Substitutions in a nanobody designed against RaiA

The target was the ribosome-associated translation inhibitor RaiA from a Gemmatimonadota bacterium: MKVEIVARHCELDDALREKAESIVDRWPRYDSSASHARLAFDVQGSSHTVDAQVWRDRHEPVAAKGEGGDFRAALDEVDERIRRILRKDKQKRSKHQTEPADFPG

The starting nanobody was: QVQLQESGGGLVQPGGSLRLSCAASGSISSILAMGWYRQAPGKQREPVAISFSGGVGWYAEPVKGRFTISRDNAQNKVYLQMNSLKPEDTAVYYCWLQESDDSPRSWGQGTQVTVSS

The predicted pose of the binder on its target:
Amino acid sequence: MKVEIVARHCELDDALREKAESIVDRWPRYDSSASHARLAFDVQGSSHTVDAQVWRDRHEPVAAKGEGGDFRAALDEVDERIRRILRKDKQKRSKHQTEPADFPG
Amino acid sequence: QVQLQESGGGLVQPGGSLRLSCAASGSISSILAMGWYRQAPGKQREPVAISFSGGVGWYAEPVKGRFTISRDNAQNKVYLQMNSLKPEDTAVYYCWLQESDDSPRSWGQGTQVTVSS
């Protein structure tokens, strides 16, 4: 799975880049249509954030944001949130259509 | 509660342009994504364009190169510039907003776009 890593107001060491790539490579396990991800790392003061967007074949992207006291914590949180979204969305696609026709929620 | 108000729909000839606007009001702490869906008669609602935080955009294939999404972060507005309109773009266009991945999306009431000779 391809990943674009963006750093704002910070520099990312090789270990953190490798961790991010490893995490992203596991996301297709939850939704095999996942094809490309963008991770934006930012720090303002002590607040470390990771914004993630995940592109999928034939579906709109999903997105989440993680935050923590360092980038490892922020990355772990965004990973957990993306995994949750991908699992829920796949489950919703396999359900009966008994809900109003126009709502993903 | 977040309230969304679309405007800018109407009737336009093929090849014409329209600009849709959507204003978000109410208690908004943060915005993960804003965007547009559309629903044509007899069809399911489909995504059109999404603006994510950090200036990242996404477009459905039928509208790439013709539509442009933009945001006014200070006023919590999203715009959809629609150029080179075709009859198949005829639909009700719905604005939506999501504050976080664990919040439900907020939806507008929709605005009609009709592309006809």

The site ran across target strands carrying R8, R38, D51, Q53, W55, A63 and A64, a loop holding E60 and P61, and a helix bearing R81. The nanobody's CDR2 and nearby framework covered the strands and loop, CDR1 touched the alanines, and CDR3 reached the helix. Nanobody numbering is sequential along the chain. Every structure and every effect on binding described here was computed, not measured.

The first variant, F52Y in CDR2, ranked far worse than the start. The phenylalanine had rested against target Q53, P61 and A63, whereas the tyrosine variant could not be placed reliably. An added hydroxyl may be hard to accommodate on this largely nonpolar patch.

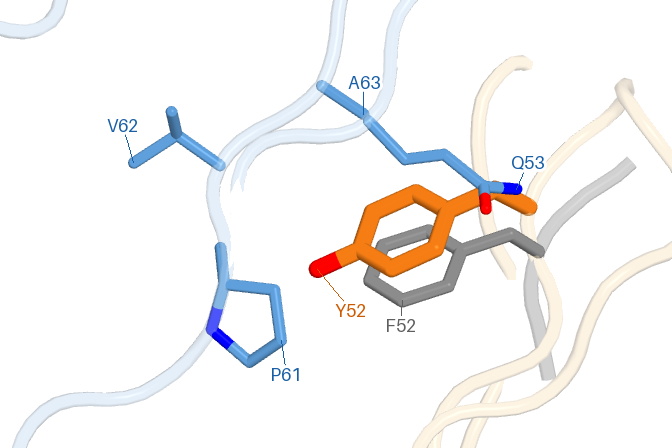
F52Y near target Q53, P61, V62 and A63, with the old side chain gray, the new one orange and target residues blue. Dashes in these pictures mark polar contacts in a single prediction; the text follows the consensus of the predictions, so the two can differ.

G54T, also in CDR2, was expected to hurt greatly. The glycine backbone had hydrogen-bonded to target R8, and with threonine the binding geometry became uncertain. A side chain that branches so near the backbone may not suit this loop position.

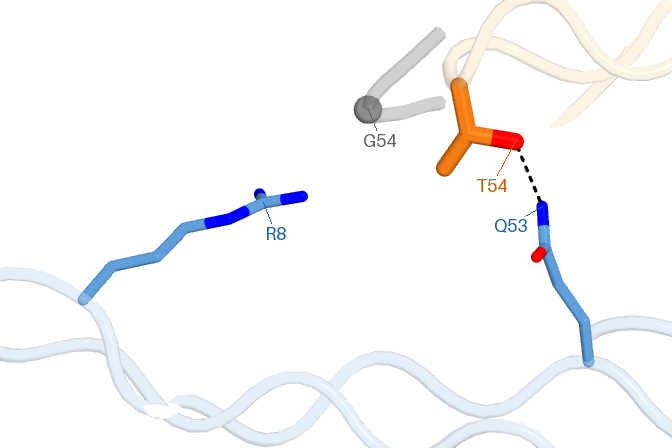
G54T beside target R8 and Q53.

With V56H in CDR2, the nanobody was expected to be a much weaker binder. Valine had nestled against target R38 and W55. No dependable complex emerged with histidine, whose larger, polar ring was perhaps a poor replacement for a compact hydrophobic group.

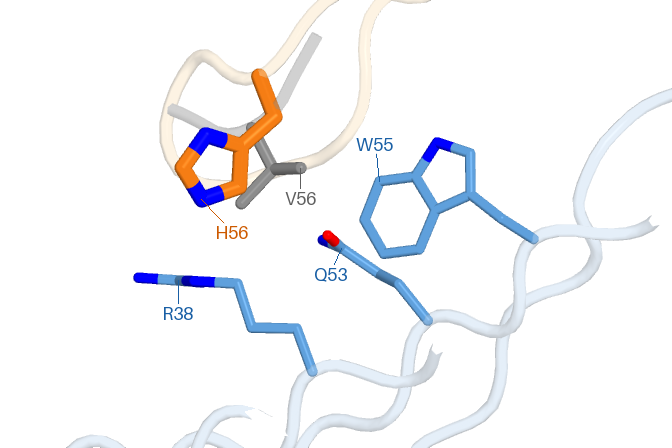
V56H with target R38, Q53 and W55.

Combining I50L and G54T in CDR2 with R105F in CDR3 gave a variant that ranked far worse. Originally, I50 had touched target E60, R105 had grazed it, and G54 had bonded to target R8. The new arrangement was unresolved. G54T had done similar damage alone, so little could be learned about its companions.

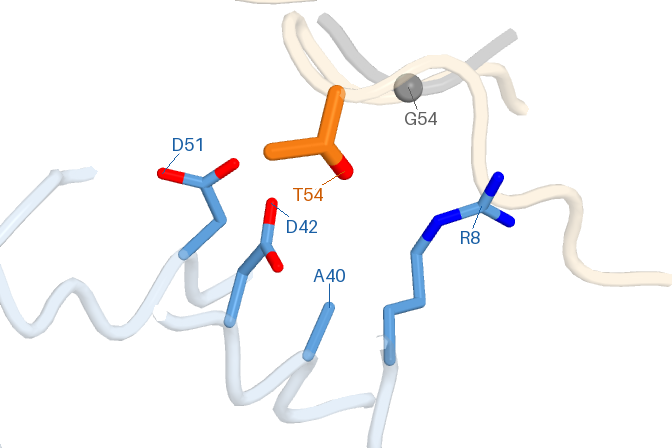
G54T amid target R8, A40, D42 and D51.

V56L ranked worse. Leucine retained valine's contacts with target R38 and W55, and framework residues R45 and Y94 even picked up target F103. The contacts did not explain the decline, though valine's shorter shape may fit better.

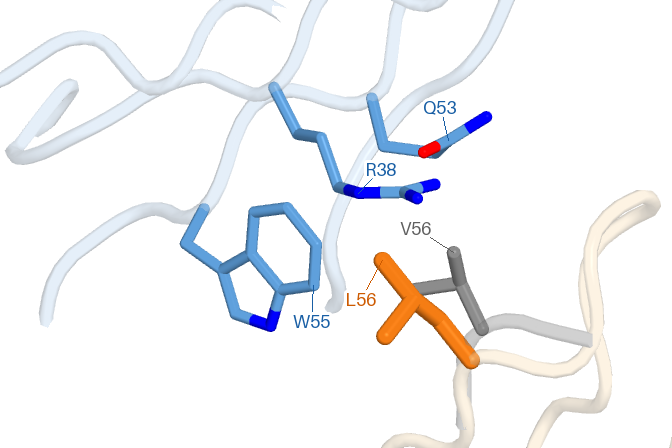
V56L next to target R38, Q53 and W55.

On its own, I50L was expected to hurt. Both side chains lay against target E60, but the nanobody's D101 lost touch with target A64, suggesting that moving a branch point subtly shifted the fit. The starting design remained the running best.

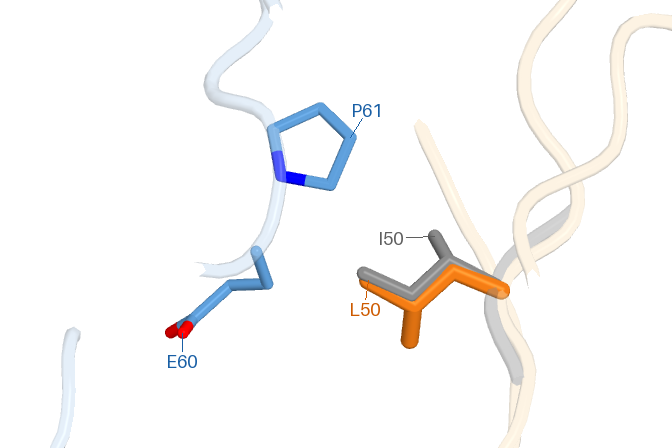
I50L alongside target E60 and P61.

The next variant joined S53R and G55E in CDR2 to D101G in CDR3, and it ranked better. Serine's hydrogen bond to target D51 became an arginine salt bridge, despite the like charge of target K65 nearby. Position 55 made no lasting contact either way. G101 only brushed target R81, giving up the aspartate's salt bridge there and its contacts with target A64 and I85.

In the framework, Y37 settled against target E60 and P100, and R45 formed a salt bridge with target E99, while I50 of CDR2 left E60. No single substitution could be credited, and all three entered the running best.

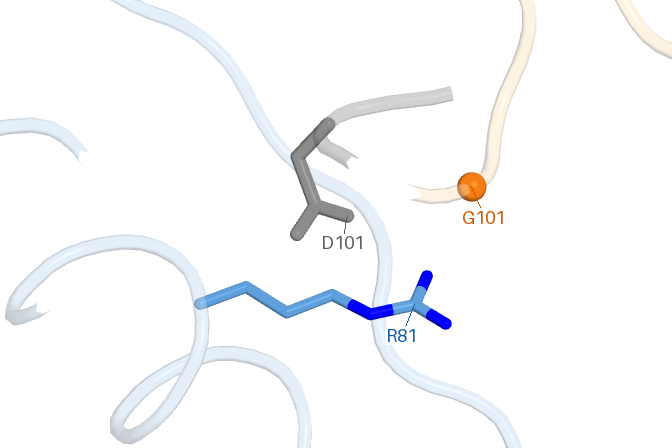
D101G near target R81, with the old binder laid onto the new pose.

D102S in CDR3 was expected to make a far weaker binder. The aspartate had formed salt bridges with R81 and R84 on the target helix, and the serine variant had no trustworthy placement. A short, neutral side chain presumably could not replace that charge pairing.

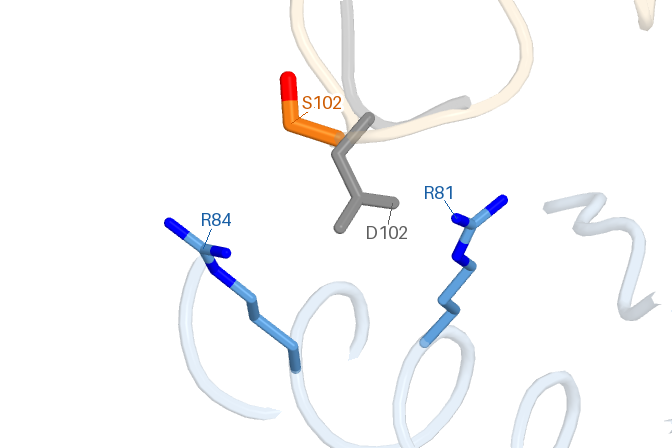
D102S facing target R81 and R84.

F52L ranked far below the running best, leaving the orientation of the nanobody in doubt. Leucine is hydrophobic, but it probably could not cover target Q53, P61 and A63 as the flat phenyl ring had.

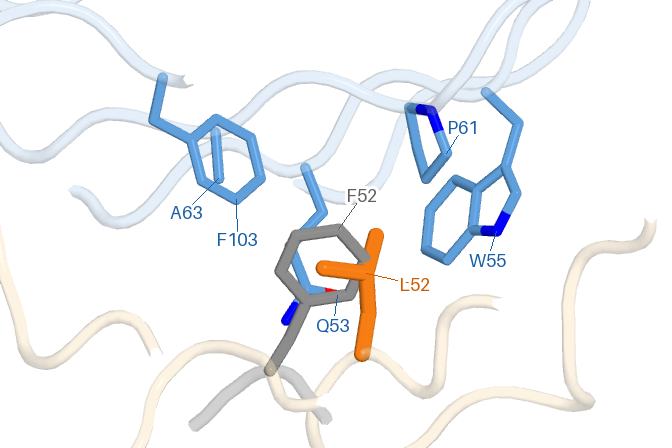
F52L among target Q53, W55, P61, A63 and F103.

G54D was expected to help. Glycine by now only skimmed target R8, whereas aspartate formed salt bridges with both R8 and R38 of the target. A short acidic side chain appeared well matched to these neighboring positive charges, and it was carried forward.

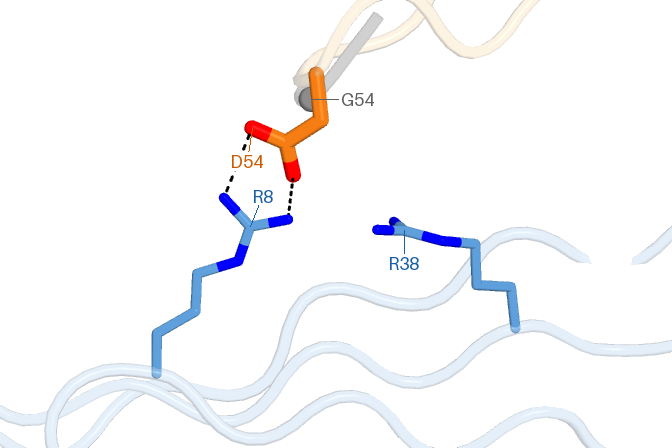
G54D with target R8 and R38.

Together, S30G in CDR1, F52H in CDR2 and G101S in CDR3 ranked far worse and yielded no reliable complex. S30 and G101 had made only glancing contact with target K65 and R81, respectively, while F52 had covered target Q53, P61 and A63. Losing the phenylalanine was the likeliest cause, although this variant did not isolate it.

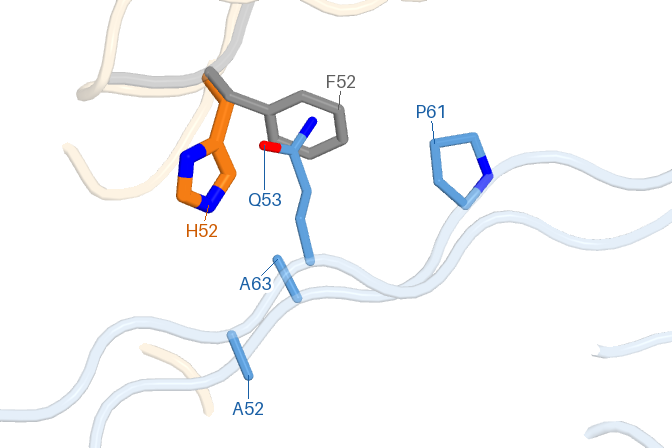
F52H near target A52, Q53, P61 and A63.

D54M was expected to weaken binding. Methionine lay against target R8 and A40 but could not reproduce aspartate's salt bridges to target R8 and R38. Charge seemed to be worth more here than nonpolar contact.

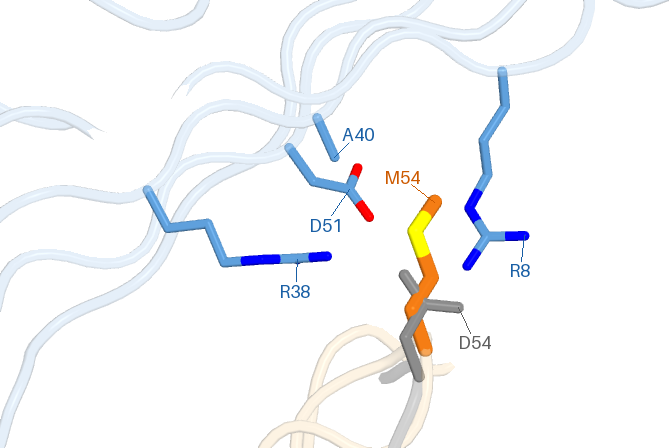
D54M surrounded by target R8, R38, A40 and D51.

F52Q was expected to hurt severely, and the modelled complex was again unreliable. A flexible, polar amide apparently could not stand in for the ring over target Q53, P61 and A63. Along with the tyrosine and leucine results, this suggested that both shape and nonpolar character mattered.

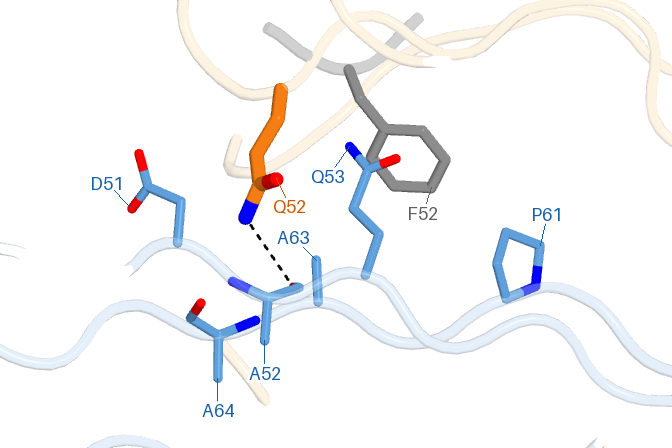
F52Q against target D51, A52, Q53, P61, A63 and A64.

Another CDR2 variant, W58K, ranked far worse. Tryptophan had leaned on target E60 and P61, and with lysine no credible arrangement was found. Although lysine could in principle pair with the glutamate, this loop seemed to prefer a broad aromatic surface.

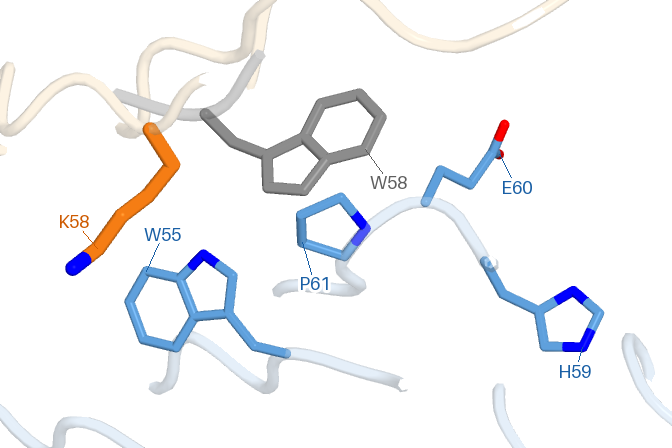
W58K by target W55, H59, E60 and P61.

S30D in CDR1 was expected to give a stronger binder. Where serine had scarcely reached target K65, aspartate made a salt bridge with it. The negative charge may also have eased the proximity of that lysine to the nanobody's R53. The substitution joined the running best.

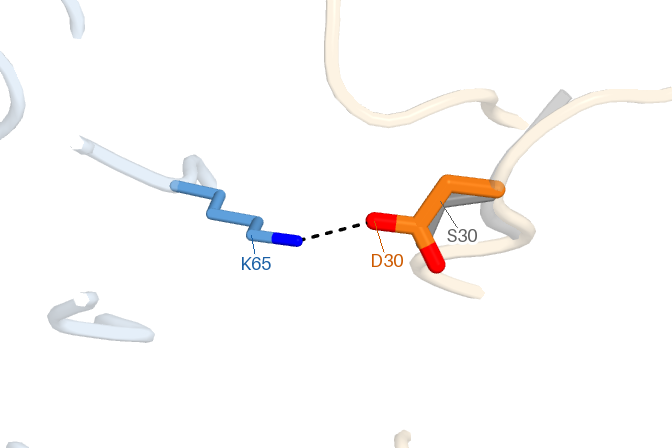
S30D beside target K65.

V56Q ranked worse. Glutamine stayed against target R38 but lost valine's contact with target W55. The nanobody's F52 now touched W55, and its D54 hydrogen-bonded to target Q53, evidently without making up the difference. As with histidine and leucine, a larger side chain seemed less suitable than valine.

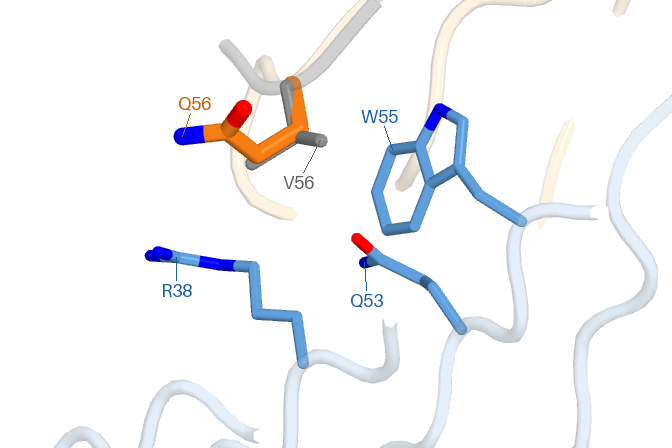
V56Q close to target R38, Q53 and W55.

Restoring the original CDR3 aspartate with G101D was expected to hurt. Glycine had lightly touched target R81, but the aspartate held no stable target contact and did not recover its former salt bridge. The nanobody's I50 regained target E60, while framework W107 lost its packing against target D102. In this setting, the acid may have limited the loop's freedom without finding a partner.

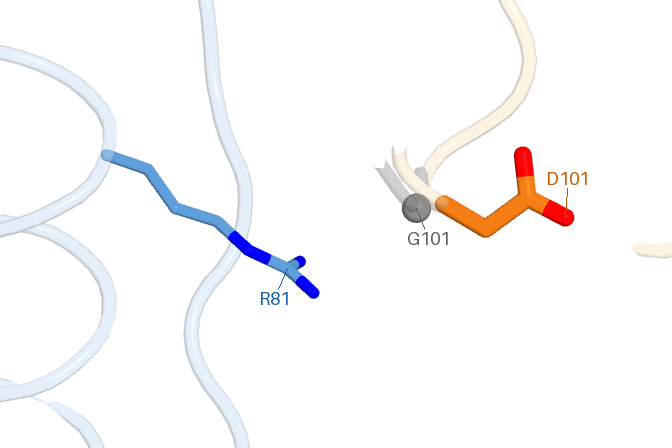
G101D in the vicinity of target R81.

L32F in CDR1 ranked worse. The ring kept leucine's contacts with target A63 and A64 and extended to target D51 and K65. The nanobody's I50, D102 and W107 also gained contacts, with target E60, R81 and D102, respectively. However, CDR3 residue Q98 lost its hydrogen bond to the target A63 backbone, and neighboring S100 lost both its contact with target K65 and its backbone hydrogen bond to target R81. The extra bulk plausibly displaced CDR3.

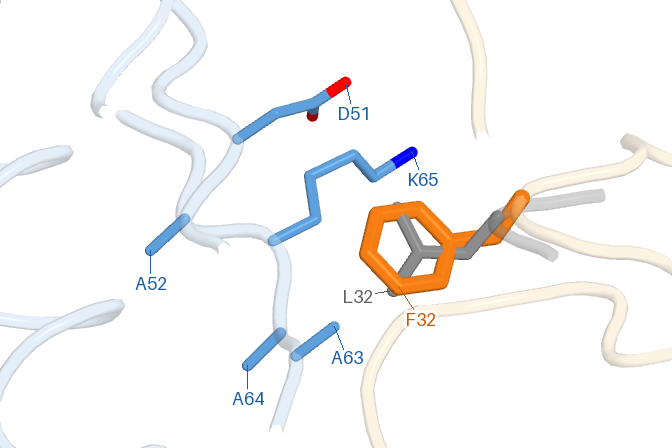
L32F with target D51, A52, A63, A64 and K65.

A variant carrying D54N in CDR2 with G101D and R105D in CDR3 was expected to be a weaker binder. Asparagine touched and hydrogen-bonded to target R8, but the salt bridges to target R8 and R38 were gone. D101, like glycine, only grazed target R81. R105 had paired with target E60 and D102, whereas aspartate, sharing their charge, made no sustained contact.

The nanobody's I50 returned to target E60, but Y37 lost its packing there, and W107 lost a hydrogen bond to the target D102 backbone and contact with target P104. Any of the substitutions could have contributed, and none was kept.

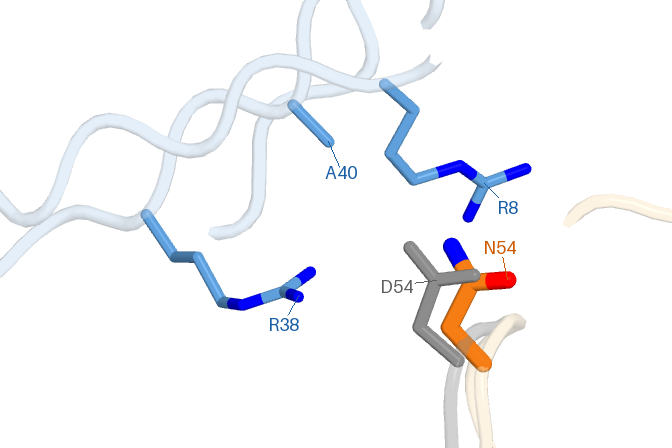
D54N near target R8, R38 and A40.

The best design overall carried S30D, S53R, G54D, G55E and D101G. It ranked far better than the start and had a confidently predicted interface: QVQLQESGGGLVQPGGSLRLSCAASGSISDILAMGWYRQAPGKQREPVAISFRDEVGWYAEPVKGRFTISRDNAQNKVYLQMNSLKPEDTAVYYCWLQESGDSPRSWGQGTQVTVSS

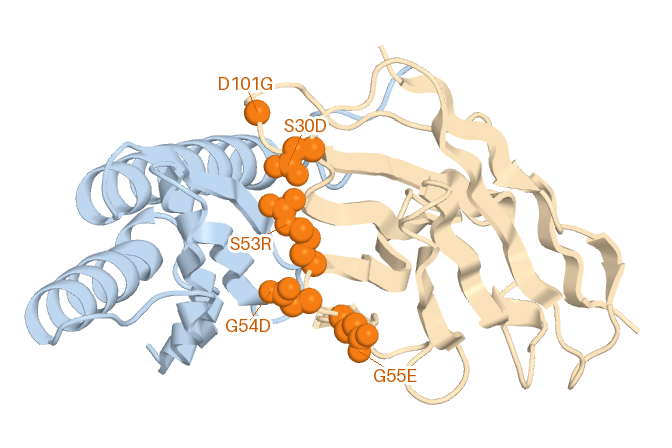
The whole final complex, with the target pale blue, the binder pale orange and side chains that differ from the start as orange spheres.

For this target, the predictions favored a closely fitted nonpolar center. That meant nanobody F52 over target Q53, P61 and A63, W58 against target E60 and P61, and a compact V56 beside target R38 and W55. Leucine was preferred to phenylalanine at nanobody position 32, and isoleucine to leucine at position 50 in the starting design.

Around that center, they favored complementary charges, with nanobody aspartates at position 30 for target K65, at 54 for target R8 and R38, and at 102 for target R81 and R84. Nanobody R53 paired with target D51, and R105 with target E60 and D102, though neither position was tested alone. Framework residues Y37, Q44, R45, Y94 and W107 engaged the target's tail from T98 to P104, but were never varied.

The predictions argued against replacing F52, putting lysine at 58, enlarging the side chains at 32 or 56, using threonine at 54, or removing the acids at 54 and 102. Once the other substitutions were in place, they also preferred glycine to an unpaired aspartate at nanobody position 101.